# Editing a minibinder against a Bacillales metallo-hydrolase

The target was an MBL fold metallo-hydrolase from Bacillales, possibly one domain of the full protein.

Target sequence: IAPSLPFIKRTLADAEELDVAGGLVVIHTPGHTEGHISLYHPMSKTLITGDAMLIRESTLQGPNPIQTPNLDQAYQSLARFAAFDIKRVICYHGGTYESGTLNEEIAQIVEMGPAK

Starting binder: QSPEEIARKRKAIRMLLAFLFVLSESPNKKERRVGKEYHKKLKEARNDLPKALEIAREAMRELYKVLGDRFDIFENAVNFGEDSSGSLFFKPAQ

The two are predicted to dock like this:
């Protein structure tokens, strides 16, 4: 569809702000892949977790242990979300989760770490 | 189509939906219009993969018009083919 630059990829730095949607903050969240990122949108207080978290049965959860090669690293990455005021998460698995206590919920997931 | 190919396409749709949502909250009117229109359309079609893919292709064309080179970063994240991770890659500056 976009014939001009289909194969050029730009590397992104941790904490870089992208000039899209009034600002998107890049968060390096390795674990699923070495280069995995999450994106925070300050204006809507929305965290796009990507594969760093999932939603299953209407419950926010940490990374999928089956599809996350470096699970300990992935859980350590979630601690970086504490820097942001989060009212909504969007996960690539399970969709959208909204809560007034999301920061506390994420912190609890980080503290408990890989379960079971 | 293989189950793996279908799964990649469904993931790409979910990635695009996430991006369209944040655009729908953009202070930029052109970004916001595209975000709102295509987030609604794509969400409504999410259980009809052929239709969702058609809407996604249309959305990507409109995003290119509004964002230009800025969209190349997100196009790679929602490319329906070759990225096995399905995510934007972070690469440390050094």
């Amino acid at each position: 569809i976009a014939p001009s630059l289909p194969f050029i990829k730009r590397t992104l730095a941790d904490a870089e702000e992208l000039d899209v949607a009034g600002g998107l903050v890049v968060i390096h969240t390795p674990g699923h892949t070495e280069g995995h990122i999450s994106l925070y949108h300050p204006m809507s207080k929305t965290l796009i977790t990507g594969d760093a978290m999932l939603i299953r049965e209407s419950t926010l959860q940490g990374p999928n242990p089956i599809q996350t090669p470096n699970l300990d690293q992935a859980y350590q990455s979630l601690a970086r979300f504490a820097a942001f005021d989060i009212k909504r998460v969007i996960c690539y698995h399970g969709g959208t989760y909204e809560s007034g206590t999301l920061n506390e919920e994420i912190a609890q997931i980080v503290e408990m770490g890989p379960a079971k | 189509q293989s189950p793996e190919e279908i799964a990649r396409k469904r993931k790409a749709i979910r990635m695009l939906l996430a991006f369209l949502f944040v655009l729908s909250e953009s202070p930029n009117k052109k970004e916001r219009r595209v975000g709102k229109e295509y987030h609604k359309k794509l969400k409504e079609a999410r259980n009809d993969l052929p239709k969702a893919l058609e809407i996604a292709r249309e959305a990507m064309r409109e995003l290119y018009k509004v964002l230009g080179d800025r969209f190349d970063i997100f196009e790679n994240a929602v490319n329906f083919g070759e990225d096995s991770s399905g995510s934007l890659f972070f690469k440390p500056a050094q």

The target's site comprised hydrophobic strand residues (Ile37, Leu39, Ile48, Ile90) and loops bearing Asp19, Val20, Ala21, Asp51 and Tyr92. The binder met it mainly through helices 1 and 4 and its tail. Nothing was assayed: all structures and effects on binding were computed.

Each design was compared with its parent, the best design up to that point. Below, residues belong to the binder unless assigned to the target.

## Design 1

Glycine in place of Ala18 and serine in place of Asn76 brought a large predicted setback. In helix 1, Ala18 had rested against target Ile48 and Ile90, whereas glycine only grazed the latter. Position 76 stayed marginal. Losing a methyl group may have loosened both packing and helix, although neither edit was tested alone.

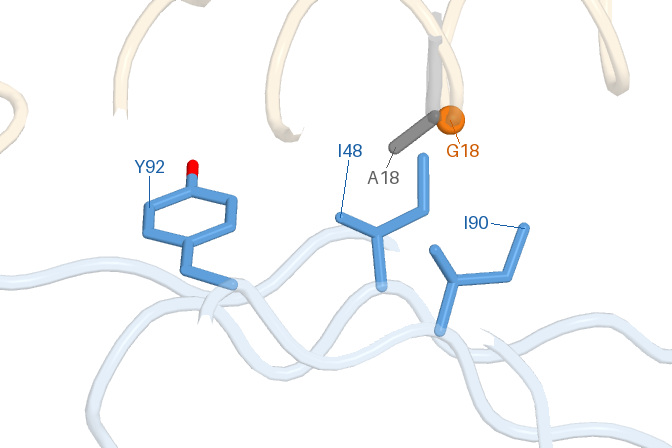
Glycine (orange) in place of Ala18 (gray), with target Ile48, Ile90 and Tyr92 (blue). Here and below, any dashes link polar atoms that lie close in one sampled model; only those that persist from model to model count as bonds in the text.

## Design 2

Introducing valine in place of Pro27 and tyrosine in place of Phe90 was predicted to lower binding sharply. The loop proline had touched target Ala21, Gly22 and Met43; valine kept only the methionine. In the tail, tyrosine lost phenylalanine's packing against target Leu12 and Ile37 and its backbone hydrogen bond to target Gly35. Either edit could have been responsible.

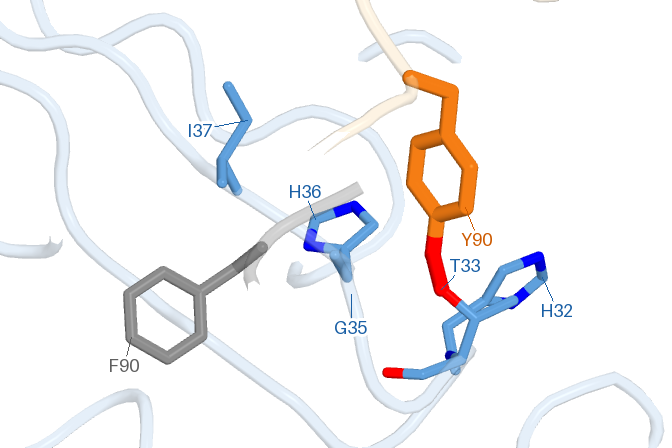
Tyrosine in place of Phe90, with target Gly35, His36 and Ile37.

## Design 3

Built with tryptophan in place of Arg57 and lysine in place of Phe74, this design was modelled as neither stronger nor weaker. Position 74 in helix 4 left target Leu39 for target Lys9, while the tryptophan in helix 3 reached target Ala2 and Pro3. New packing in the shifted pose may have offset the losses.

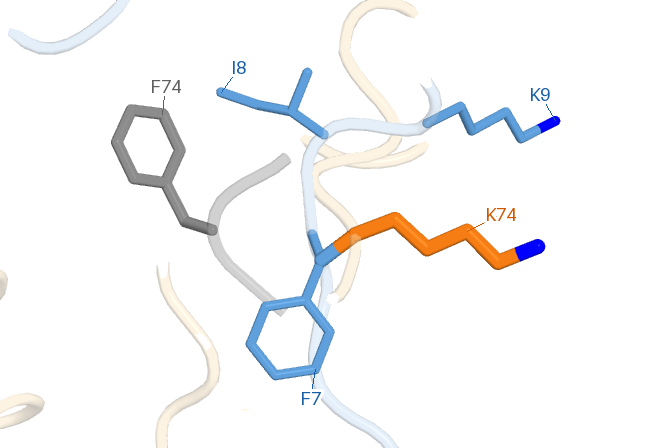
Lysine in place of Phe74, with target Phe7, Ile8 and Lys9.

## Design 4

With lysine in place of Arg14 and phenylalanine in place of Asp72, the target was predicted to be bound about as well as by the parent. Lysine lost arginine's hydrogen bond to the backbone of target Tyr92. Phenylalanine gave the previously unengaged position 72 contacts with target Ile8 and Arg10, perhaps compensating.

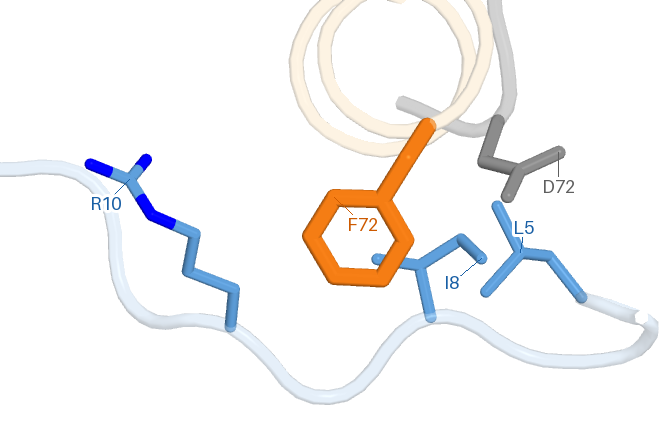
Phenylalanine in place of Asp72, with target Leu5, Ile8 and Arg10.

## Design 5

Lysine in place of Ser2 and phenylalanine in place of Leu88 amounted to a neutral change in predicted binding. Position 2 had no lasting contact either way. Phenylalanine gave up leucine's hold on target Ile37, suggesting that this tail contact mattered little.

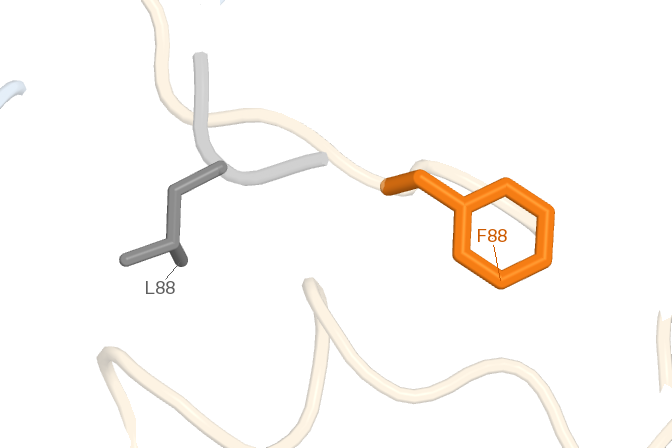
Phenylalanine in place of Leu88, with no target residue near enough to draw.

## Design 6

Introducing leucine in place of Glu31 and tyrosine in place of Phe74 greatly lowered predicted binding. From helix 2, Glu31 had hydrogen-bonded to the backbone of target Ala21, which leucine's side chain cannot do. Tyrosine lost contact with target Leu39, but design 3 had tolerated that loss, so suspicion fell tentatively on position 31.

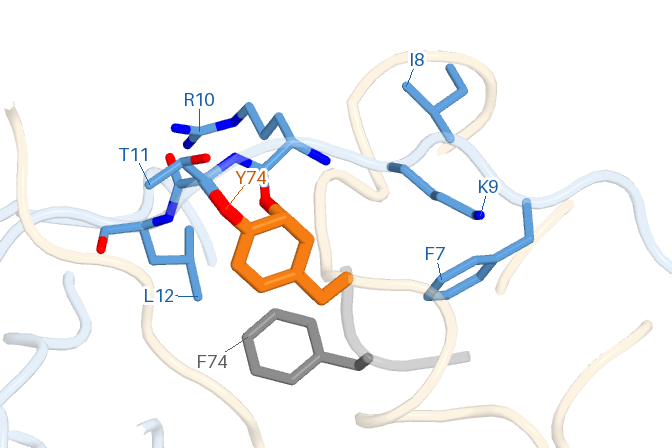
Tyrosine in place of Phe74, with target residues Phe7 through Leu12.

## Design 7

The design with aspartate in place of Ser85 and asparagine in place of Phe90 was computed to be about as strong a binder as its parent. Neither new tail residue engaged the target, but the binder shifted and Phe80 met target Ile37 and Tyr92. Phe90's contacts therefore appeared replaceable.

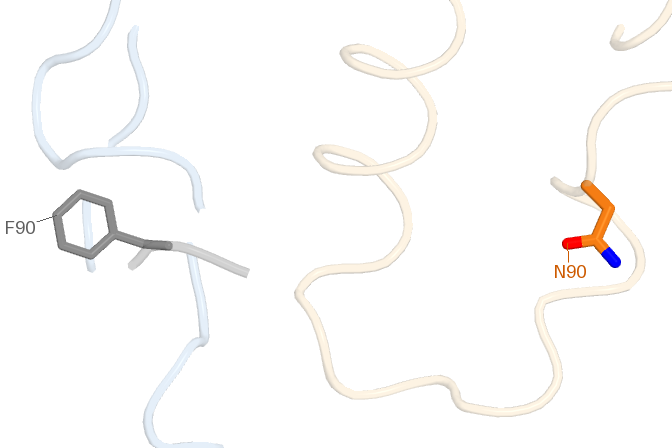
Asparagine in place of Phe90, with no target residue near enough to draw.

## Design 8

With glutamate in place of Asp72 and arginine in place of Phe90, the target was expected to be held about as well as before. Neither charged side chain found a steady partner on it. Phe90's contacts again proved dispensable, which hinted that design 2 had suffered from its valine, or from tyrosine specifically.

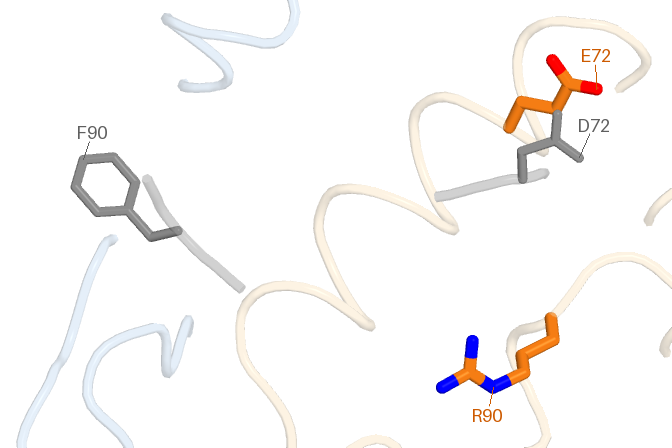
Arginine in place of Phe90 and glutamate in place of Asp72, with no target residue nearby.

## Design 9

For phenylalanine in place of Met15 and valine in place of Leu88, the prediction was a neutral change. The ring lay against target Tyr92 as methionine had, so either hydrophobic side chain seemed adequate there in helix 1. The shorter valine merely brushed target Ile37.

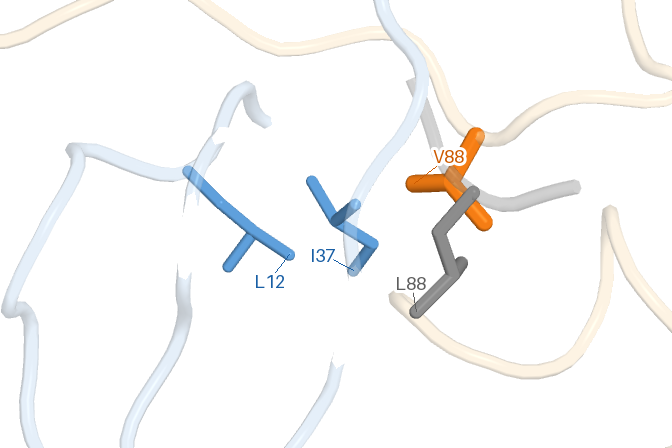
Valine in place of Leu88, with target Leu12 and Ile37.

## Design 10

Introducing alanine in place of Ser26 and leucine in place of Gly86 left predicted binding essentially intact. Alanine kept serine's loop contact with target Ala21, suggesting that the hydroxyl was unnecessary. Position 86 remained unengaged even as the pose changed.

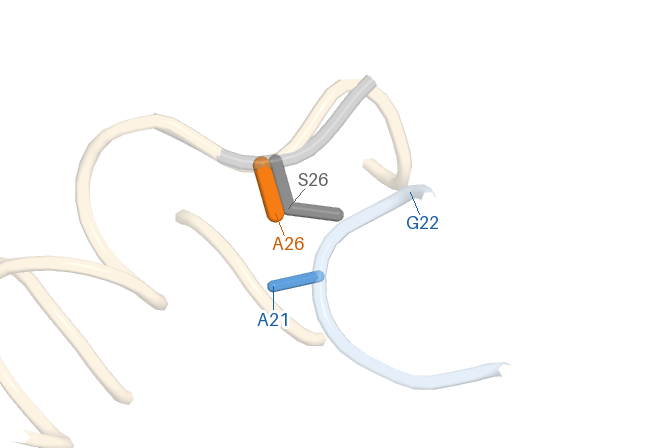
Alanine in place of Ser26, with target Ala21 and Gly22.

## Design 11

Built with tryptophan in place of Phe21 and glutamine in place of Phe80, this design was predicted to be the stronger binder. In helix 1, the larger ring kept target Arg88 and Ile90 and also covered target Ser44 and Thr46. In helix 4, where Phe80 had lacked stable contacts, glutamine hydrogen-bonded to target Tyr92 and the backbone of target Ile37. As the binder shifted, Phe19 moved from target Val20 onto target Leu39 and Ile48.

Broader packing and an amide suited to pairing with backbone could both have helped. Both edits were carried into the new parent.

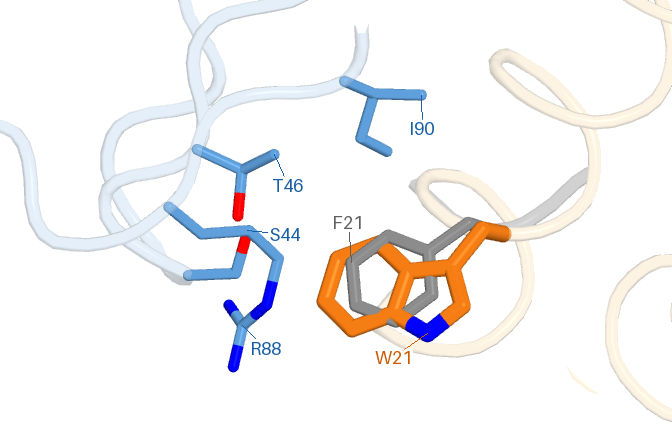
Tryptophan in place of Phe21, with target Ser44, Thr46, Arg88 and Ile90.

## Design 12

With tyrosine in place of Arg70 and phenylalanine in place of Ile73, the target was predicted to be bound less well than by the new parent. These helix 4 rings added contacts with target Val20 and Arg10, respectively. However, the hydrogen bond to the backbone of target Asp19 vanished, and Phe19 left target Leu39 and Ile48, losses that may have outweighed the gains.

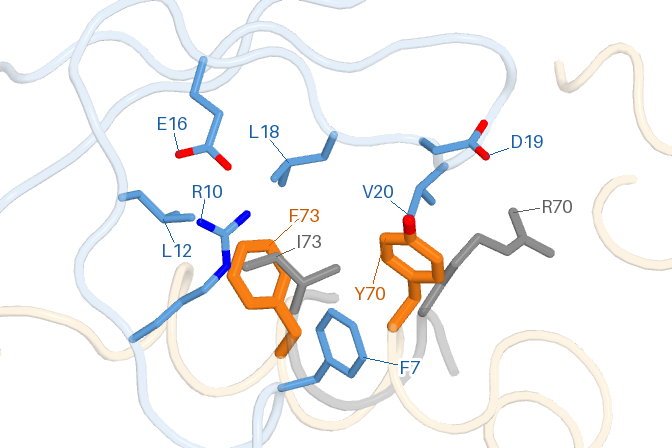
Tyrosine in place of Arg70 and phenylalanine in place of Ile73, with target Arg10, Leu12, Leu18, Asp19 and Val20.

## Design 13

Isoleucine in place of Glu31 and histidine in place of Arg70 produced a major setback in modelled binding. Histidine preserved arginine's contacts with target Asp19, but isoleucine lost the hydrogen bond to target Ala21. Leu23 also left that alanine, and Gln80 left target Tyr92. The resemblance to design 6 implicated Glu31 without isolating it.

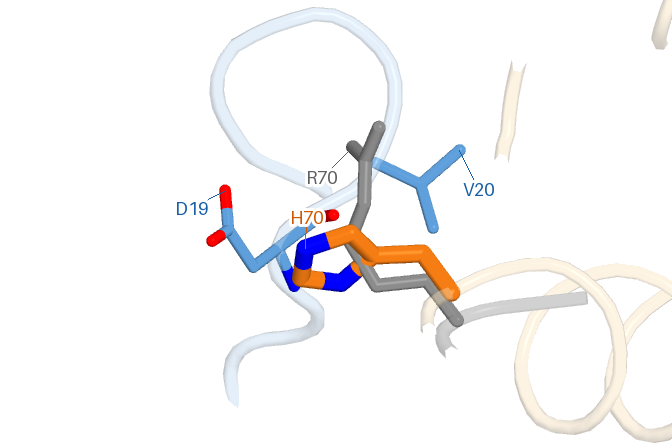
Histidine in place of Arg70, with target Asp19 and Val20.

## Design 14

Introducing arginine in place of Lys11 and leucine in place of Val22 lowered computed binding steeply. Arginine lay against target Tyr92 and His93, abandoning lysine's salt bridge to target Asp51. Leucine kept target His41, but positions 18, 19 and 22 all lost target Ile48. Although chemically conservative, the bulkier pair apparently unseated helix 1.

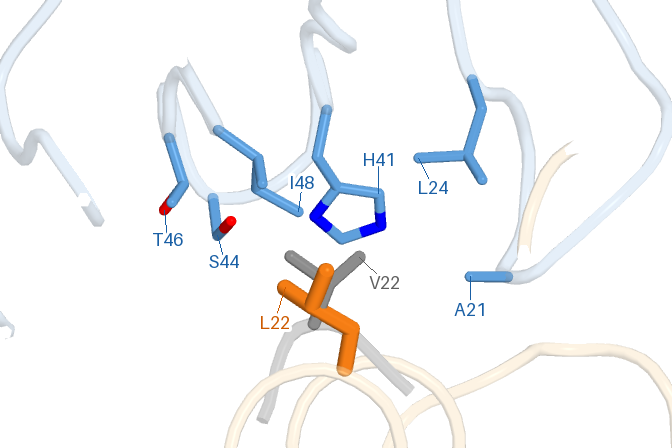
Leucine in place of Val22, with target Leu24, His41 and Ile48.

## Design 15

The design with glutamate in place of Ile73 and tyrosine in place of Ser84 was predicted to bind neither more nor less strongly. Glutamate largely surrendered isoleucine's packing against target Leu12 and Leu18, and tyrosine made no lasting contact. Phe19 also left target Leu39 and Ile48, so that movement alone could not explain the earlier setbacks.

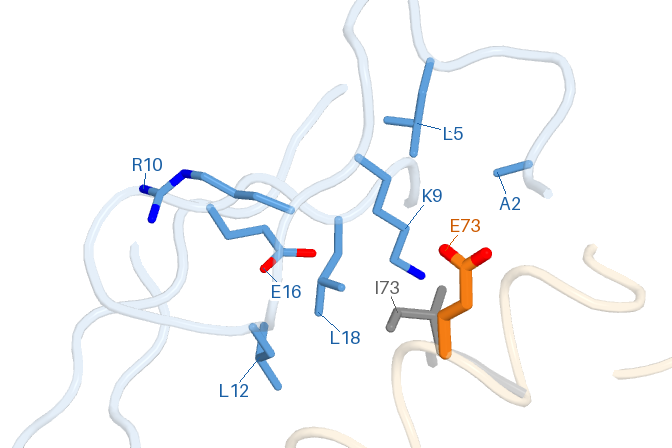
Glutamate in place of Ile73, with target Arg10, Leu12 and Leu18.

## Design 16

With phenylalanine in place of Leu23 and serine in place of Gly81, the target was predicted to be bound better than by the parent. Phenylalanine extended helix 1's coverage from target Ala21 to target Val20. In helix 4, where glycine had been unengaged, serine nestled against target Ile37 and Tyr92, hydrogen-bonding to that tyrosine and, through its backbone, to target His36.

A wider hydrophobic face and a small polar group plausibly suited their respective surroundings, though their contributions were inseparable. Both edits passed into the parent.

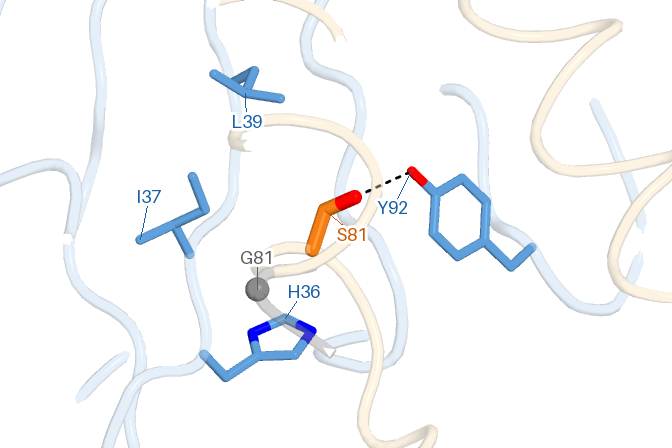
Serine in place of Gly81, with target His36, Ile37, Leu39 and Tyr92.

## Design 17

Methionine in place of Ala18 and alanine in place of Ser81 gave a predicted setback. Methionine lost target Ile48 and reached toward target Tyr92, while alanine, lacking a hydroxyl, lost the hydrogen bond to that tyrosine. Lys11's salt bridge and Arg14's hydrogen bond also disappeared, possibly because methionine crowded helix 1.

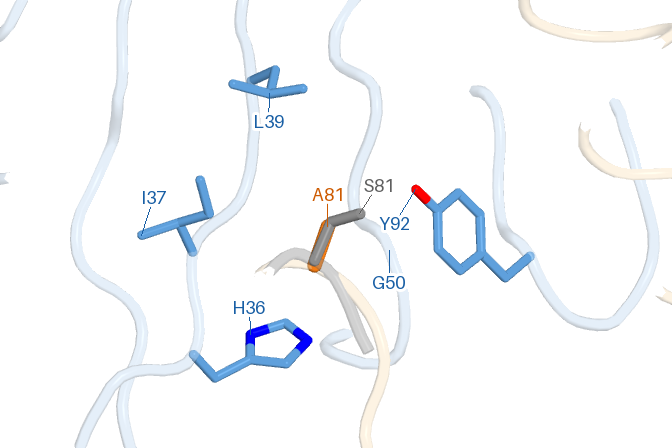
Alanine in place of Ser81, with target His36, Ile37 and Tyr92.

## Design 18

Introducing valine in place of Phe19 and tryptophan in place of Ser81 was predicted to weaken binding severely. Valine no longer reached target Leu39 and Ile48. Tryptophan touched both, but its neighbours Asn76, Ala77 and Gln80 each lost a contact. A gap beneath helix 1, crowding at helix 4, or both could explain the result.

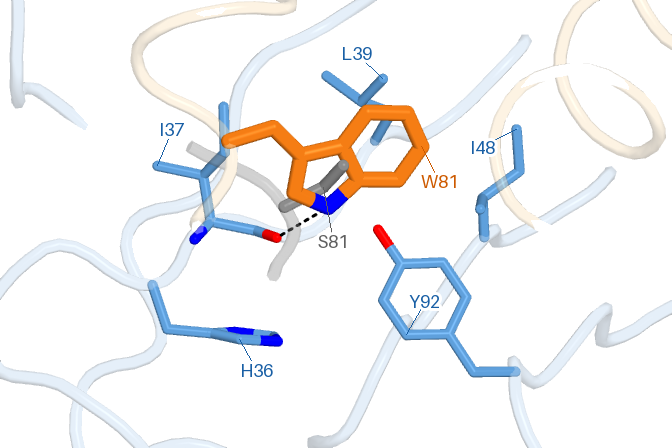
Tryptophan in place of Ser81, with target Ile37, Leu39, Ile48 and Tyr92.

## What the predictions favored

Design 16 was the best overall. Carrying Trp21, Phe23, Gln80 and Ser81, it was predicted to bind far better than the start, with a confidently modelled interface.

Final binder: QSPEEIARKRKAIRMLLAFLWVFSESPNKKERRVGKEYHKKLKEARNDLPKALEIAREAMRELYKVLGDRFDIFENAVNQSEDSSGSLFFKPAQ

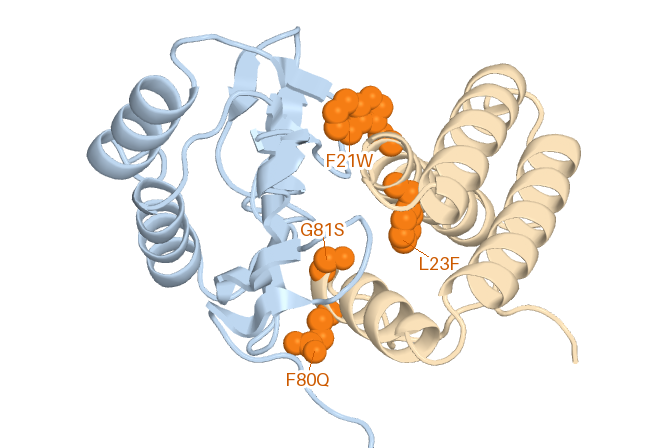
The final complex, with the target pale blue, the binder pale orange and side chains changed from the start as orange spheres.

The predictions favored a closely fitted hydrophobic face on helix 1: small Ala18 and Val22 against target Ile48, with aromatic rings at 19, 21 and 23. On helix 4 they favored an amide at 80 to pair with target backbone and a small hydroxyl side chain at 81 beside target Tyr92. They also favored keeping Lys11 near target Asp51, Glu31 near target Ala21, and a hydrogen bond from position 70 to target Asp19.

Changes to avoid included hydrophobic residues at 31, glycine or methionine at 18, a smaller side chain at 19, and extra bulk at 11, 22 or 81. The tail tolerated most edits. Because every design carried two edits, these preferences for individual positions remained inferences.